Interviewer: The target is the ribosome-associated translation inhibitor RaiA from a Bacteroidota bacterium, possibly just one domain: MNIKIQAVHFTPSEALSDRITRKLNKHFGHYPYIKDALVFLKVQENEPELKQIMEIRLRVPRAEFFAKTKDVNFYVALDENINKLRRQLEKYKQKVYANP

The starting nanobody, numbered sequentially, is: EVKLVESGGGLVQPGGSLRLSCAASGSLSSFNYLGWYRQTPGKQRDLVADIISTGSTDYGDSVKGRFTISRDNTKNTVYLQMNSLKPEDTAVYYCYGIDSNLREYWGQGTQVTVSS

This is the structural model for those sequences.
């Protein structure tokens, strides 16, 4: 699976980039029909805490899965987005198998 | 000025166990991400284990089932329990953290040597 990570106005740490890549490959990398993943990272400064926004798009034949989470922690946002994407994948698989 | 300080390294025989500790000088609860990395001479630092604020963990493939990461926020300490140690586990082990402002922190490292 081809994974592209783009961050808006900041440079993500190697640990964040590596965990995103590892988690996406773990959960989605073994499906040959998932073509690529596009990850957008954005920060919003708020007192007292920094808001961390992660968007993930997964491209499949005739469809796109999308998840967005806003949290104080990118690593928490990643786990939530994976759960959202897994639910969309299950619905897609049911459609493909139900209508061959 | 938060600092991470490792302890618990040393010399151990194959099949033995060690527990590494990483003490933070500030509040450990301010970290979004905490982990252990290791490095052998001439190689890049490799992920050993990490833990995030929800308690979610991840492990490097070569240590799964043998190593356990944990955190104790009341003691401001992250632990790495290392069991069934192999000569291949010989490395300098670094504590690493990312705080809620995306700042990175590295410890000084502690040597672990597994030798018969």
């Amino acid at each position: 699976m081809n994974i592209k990570i783009q961050a808006v106005h900041f440079t993500p740490s190697e640990a964040l980039s590596d965990r995103i890549t590892r988690k996406l490959n773990k959960h989605f990398g073994h499906y040959p029909y998932i073509k690529d993943a596009l990850v957008f990272l954005k920060v919003q400064e708020n007192e007292p805490e920094l808001k961390q926004i992660m968007e993930i798009r997964l491209r499949v034949p005739r469809a796109e899965f999308f998840a967005k989470t806003k949290d104080v922690n990118f690593y928490v946002a990643l786990d939530e987005n994976i759960n959202k994407l897994r639910r969309q994948l299950e619905k897609y698989k049911q459609k493909v198998y139900a209508n061959p | 000025e938060v600092k991470l300080v490792e302890s618990g390294g040393g010399l151990v025989q194959p099949g033995g166990s060690l527990r590494l500790s990483c003490a933070a000088s500030g509040s450990l609860s301010s970290f979004n991400y905490l982990g252990w990395y290791r490095q052998t001479p001439g190689k890049q630092r490799d992920l050993v284990a990490d833990i995030i604020s929800t308690g979610s963990t991840d492990y490097g493939d070569s240590v799964k089932g043998r190593f356990t990461i944990s955190r104790d926020n009341t003691k401001n300490t992250v632990y790495l329990q290392m069991n069934s140690l192999k000569p291949e586990d010989t490395a300098v082990y670094y504590c690493y953290g990312i705080d809620s402002n995306l700042r990175e922190y590295w410890g000084q490292g502690t040597q672990v040597t597994v030798s018969s």

Designer: All structures and binding changes here are computed predictions, not experimental observations.

Interviewer: The binder's Asp50, in CDR2, forms a salt bridge with the target's Arg19. Is D50R likely to strengthen binding?

Designer: No, it probably weakens it greatly. No reliable pose emerges, presumably because an attractive charge pair becomes two facing positive charges.

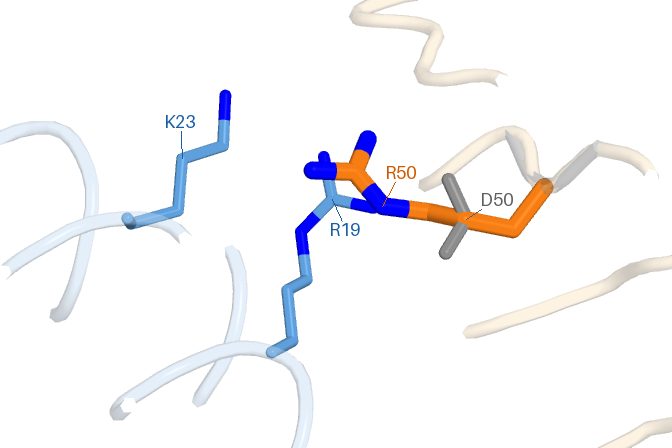
D50R overlaid on the earlier pose near the target's Arg19 and Lys23, with the old side chain gray, the new orange and target residues blue. The close-ups each come from a single predicted structure, whose polar contacts are dashed; some don't hold up in repeat predictions, and the text doesn't count them.

Interviewer: Thr54, also in CDR2, rests against the target's Val76. Does the T54N mutant bind less well than the best design so far?

Designer: No, it is predicted to bind about as well. Asparagine keeps that contact, so either small polar residue seems adequate. Thr54 stays.

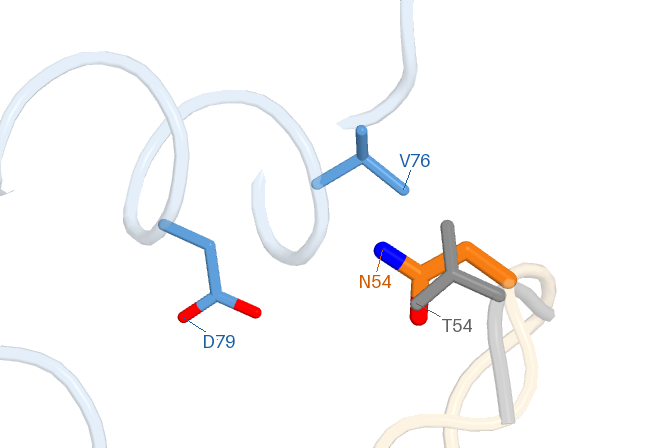
T54N beside the target's Val76 and Asp79.

Interviewer: Nearby Ile52 packs against the target's Tyr75 and Val76. Would I52G count as affinity maturation?

Designer: No, predicted affinity erodes sharply, and the pose becomes uncertain. Glycine probably leaves this hydrophobic patch uncovered and loosens the loop.

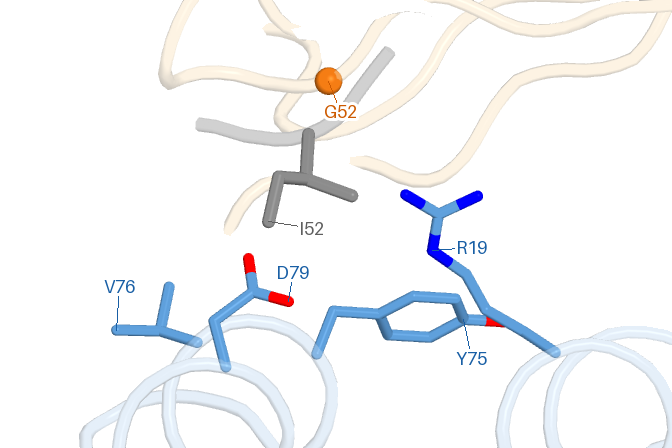
I52G with the target's Arg19, Tyr75, Val76 and Asp79.

Interviewer: In CDR1, Tyr33 touches the target's Ala15 and Tyr75. Which way would Y33I move binding?

Designer: Downward, most likely. Isoleucine keeps Tyr75 but loses Ala15, and the binder's Ile98 also leaves Tyr75. New contacts elsewhere don't compensate. The shorter side chain apparently cannot span both target helices.

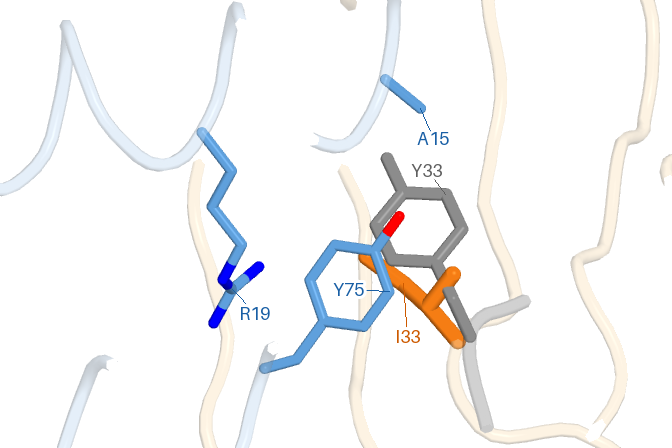
Y33I with the target's Ala15, Arg19 and Tyr75.

Interviewer: True or false: Y33P, replacing that same ring, would favor binding.

Designer: False; it is predicted to disfavor binding strongly. Proline retains only Tyr75. The binder's Asn32 and Ser53 lose hydrogen bonds to the target's Val72 backbone and Asn73, respectively. Despite an added salt bridge from the binder's Asp58 to Arg19, proline's rigidity may seat the loops poorly.

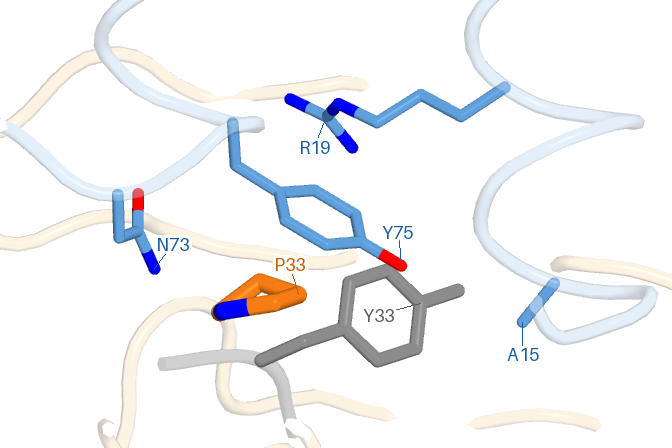
Y33P with the target's Ala15, Arg19, Asn73 and Tyr75.

Interviewer: Ser100, in CDR3, hydrogen-bonds through its backbone to the target's Gln52. Is S100L likely to strengthen binding?

Designer: No, it probably weakens it. The backbone bond survives, but leucine finds nothing to pack against, and the binder's Leu102 loses the target's Leu50. That lost packing may be the cost.

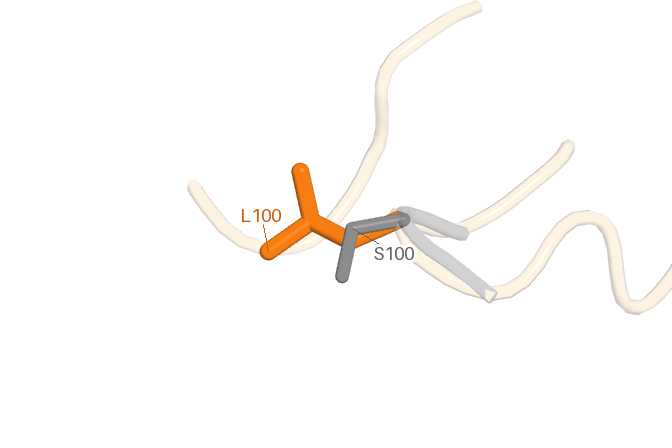
Close-up of S100L, with no target residue near enough to draw.

Interviewer: Does S100R, at that same backbone contact, bind less well than the best design so far?

Designer: No, about equally well in the prediction. The Gln52 bond persists and nothing is gained. Bulk seems tolerable here, perhaps when it carries a water-friendly tip. Ser100 stays.

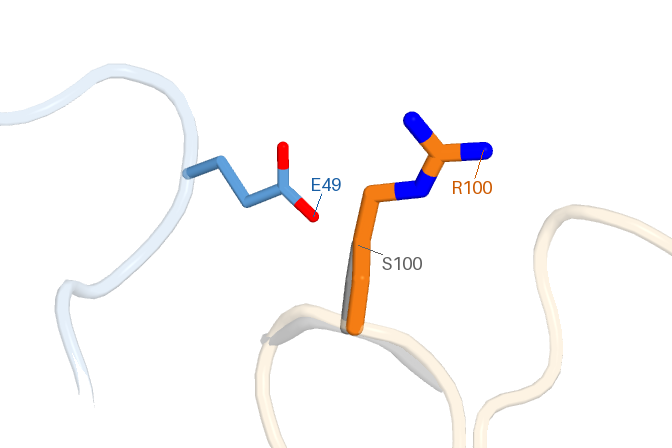
S100R near the target's Glu49.

Interviewer: Asn32, in CDR1, hydrogen-bonds to the target's Val72 backbone and to Asn73, which it also packs against. Tyr59, in CDR2, has no steady contact. Would N32F/Y59S mature affinity?

Designer: No, predicted affinity falls steeply. Phe32 lies against Asn73 and Tyr75 without either hydrogen bond, Ser59 makes no steady contact, and the binder's Ser100 loses its bond to Gln52. Lost polar contacts are a plausible cause, but the edits can't be judged separately.

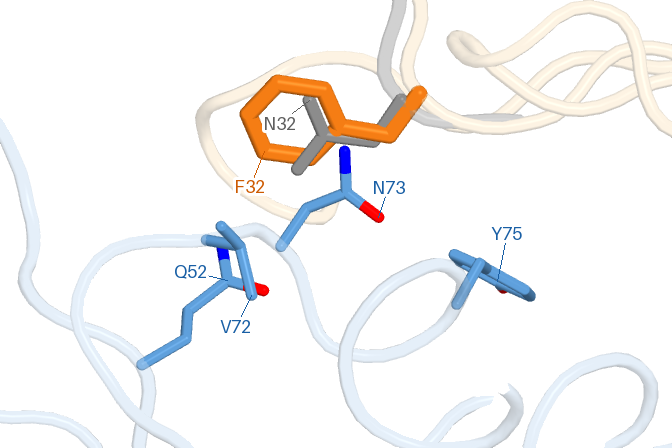
N32F with the target's Gln52, Val72, Asn73 and Tyr75.

Interviewer: Suppose Tyr33, against the target's Ala15 and Tyr75, takes Y33F. Where does binding go?

Designer: Down, most likely. Phenylalanine keeps both contacts, so they don't explain the decline. The missing hydroxyl may matter for its reach or polarity.

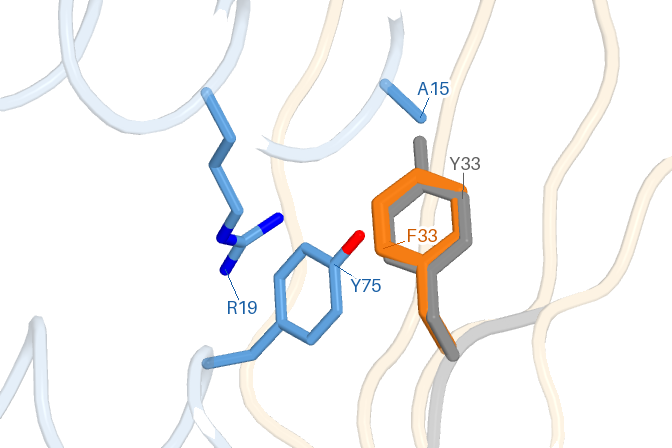
Y33F with the target's Ala15, Arg19 and Tyr75.

Interviewer: Ile98, in CDR3, shares the target's Tyr75 with Tyr33. True or false: Y33V/I98R would favor binding.

Designer: False; predicted binding is far weaker, with no dependable pose. Shrinking the ring and placing a charge beside a hydrophobic patch could each contribute.

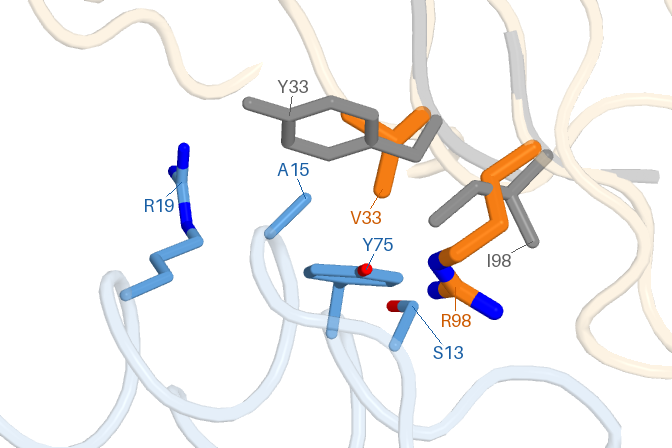
Y33V/I98R overlaid on the earlier pose near the target's Ser13, Ala15, Arg19 and Tyr75.

Interviewer: Tyr96, in CDR3, touches the target's Ala15, as Tyr33 does. Is Y33W/Y96S likely to strengthen binding?

Designer: Yes, likely, and this becomes the best design so far, with both edits carried forward. Trp33 holds Ala15 and Tyr75, while Ser96 has no steady contact and Ile98 eases off Tyr75. The binder's framework joins in: Tyr37 packs against the target's Glu14 and hydrogen-bonds to Asp18, and Arg45 forms a salt bridge with Glu14. Perhaps tryptophan covers the patch while serine lets the framework approach, but neither edit can claim the credit alone.

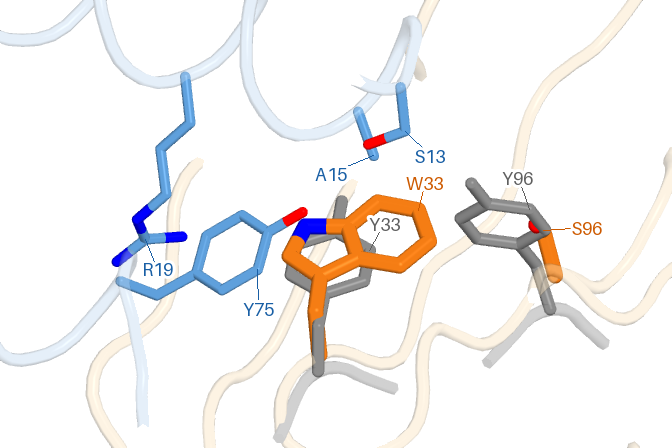
Y33W/Y96S with the target's Ser13, Ala15, Arg19 and Tyr75.

Interviewer: In that design, Asp50 still pairs with the target's Arg19. Does the D50Y mutant bind less well?

Designer: Yes, it is predicted to bind much less well, and no convincing pose appears. Tyrosine brings no positive charge, so losing the acid, or crowding the site, seems sufficient to do harm.

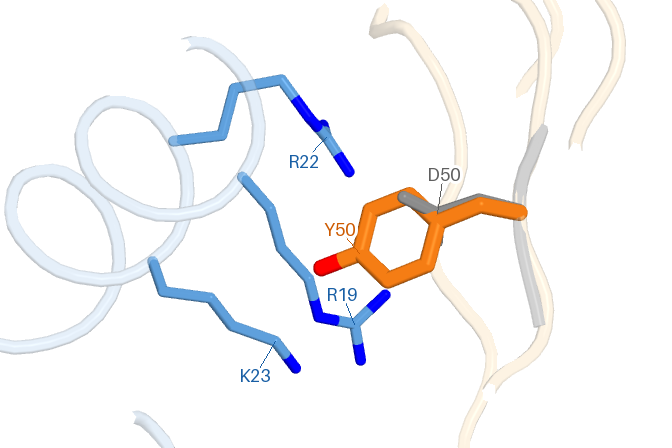
D50Y overlaid on the earlier pose near the target's Arg19, Arg22 and Lys23.

Interviewer: Asp58, in CDR2, forms a salt bridge with the target's Arg22, while Ile98 now only grazes Ser13, Ala15 and Tyr75. Would D58L/I98L be an affinity-maturing change?

Designer: No, computed affinity erodes badly. Leu58 lies against Arg19 and Arg22, and Leu98 against Tyr75, but the salt bridge goes. So do the binder's hydrogen bonds from Asn32 to Val72 and Asn73, and from the Tyr59 backbone to Arg22. Greasy contact seems a poor substitute for charge pairing, though I98L may share the blame.

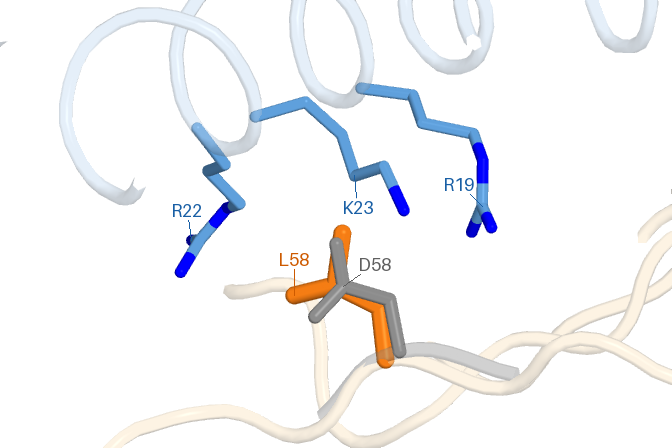
D58L with the target's Arg19, Arg22 and Lys23.

Interviewer: Ser56, in CDR2, hydrogen-bonds to the target's Arg19, Asp50's salt-bridge partner. Where would D50L/S56F send binding?

Designer: Far downward, most likely, with no trustworthy pose. Arg19 loses both polar partners to hydrophobic residues. That fits the other Asp50 replacements, though the share due to S56F is unknown.

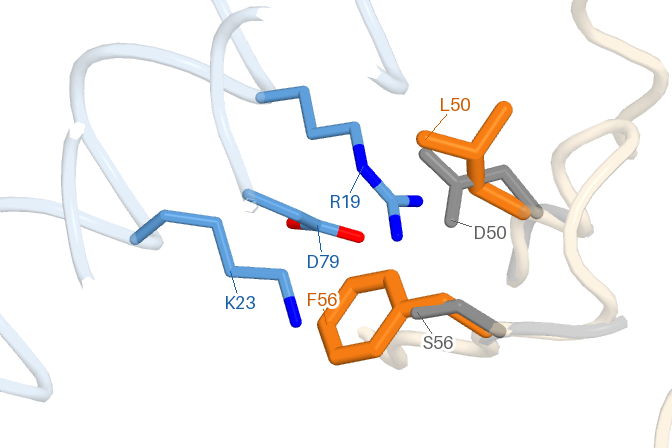
D50L/S56F overlaid on the earlier pose near the target's Arg19, Lys23 and Asp79.

Interviewer: Leu102, in CDR3, nestles against the target's Phe10, Leu50 and Phe74. True or false: L102N would favor binding.

Designer: False; it is expected to disfavor binding. Asparagine only brushes Gln52 and Phe74, and the binder's Asn32 loses its bond to Val72. A polar amide probably suits this oily cluster poorly.

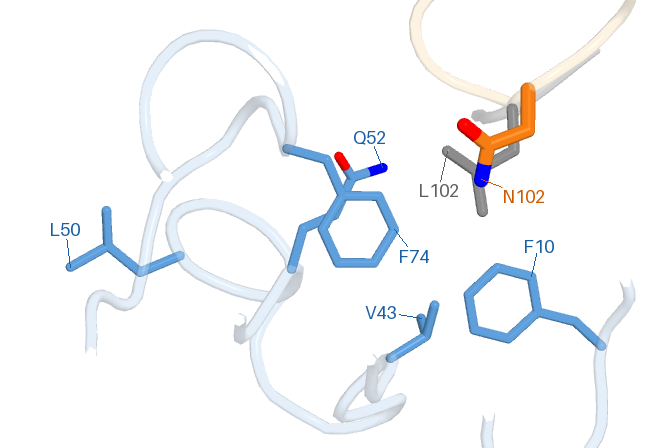
L102N with the target's Phe10, Val43, Leu50, Gln52 and Phe74.

Interviewer: Returning to Asp58 and its salt bridge with the target's Arg22, is D58E likely to strengthen binding?

Designer: Yes, likely, so it is kept. Glu58 packs along the target's Arg19, Arg22 and Lys23 and forms salt bridges with Lys23 and Lys26. The binder's Asp61 takes over pairing with Arg22, while its Leu47 loses contact there. One extra methylene apparently carries the charge to more of this basic helix face.

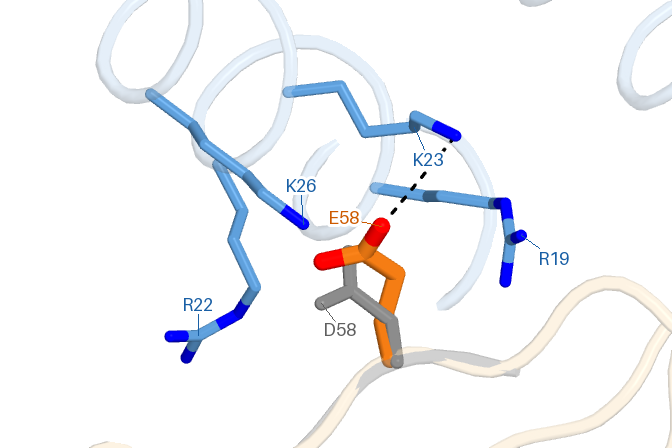
D58E with the target's Arg19, Arg22, Lys23 and Lys26.

Interviewer: Which design is best overall?

Designer: Y33W/D58E/Y96S, which has a confidently modelled interface and is predicted to bind far better than the start: EVKLVESGGGLVQPGGSLRLSCAASGSLSSFNWLGWYRQTPGKQRDLVADIISTGSTEYGDSVKGRFTISRDNTKNTVYLQMNSLKPEDTAVYYCSGIDSNLREYWGQGTQVTVSS

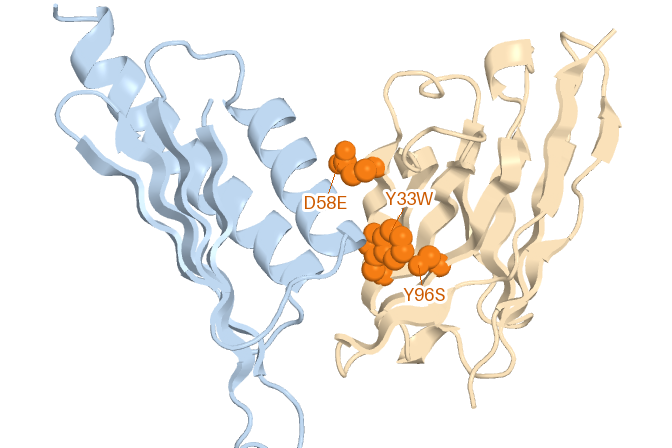
The final complex, with the target pale blue, the binder pale orange and the changed side chains as orange spheres.

Interviewer: What does this target want from a binder?

Designer: The predictions favor acids facing its basic helix: Asp50 at Arg19, supported by Ser56, the longer Glu58 at Lys23 and Lys26, and Asp61 at Arg22. The target's Ala15 and Tyr75 suit a large aromatic at binder position 33, best as tryptophan paired with Ser96, a combination that brings framework Tyr37 and Arg45 to the target's Glu14 and Asp18.

They also favor hydrophobic side chains at binder positions 52, against Tyr75, and 102, against Phe10, Leu50 and Phe74. The binder's Asn32 and Ser53 sit at the target's Asn73, and position 100 contributes through its backbone. Asparagine at 54 and arginine at 100 are tolerated without gain.

The changes to avoid, by these predictions, are removing the acid at 50 or, less certainly, 58, shrinking residue 33, and placing glycine at 52, leucine at 100 or a polar amide at 102.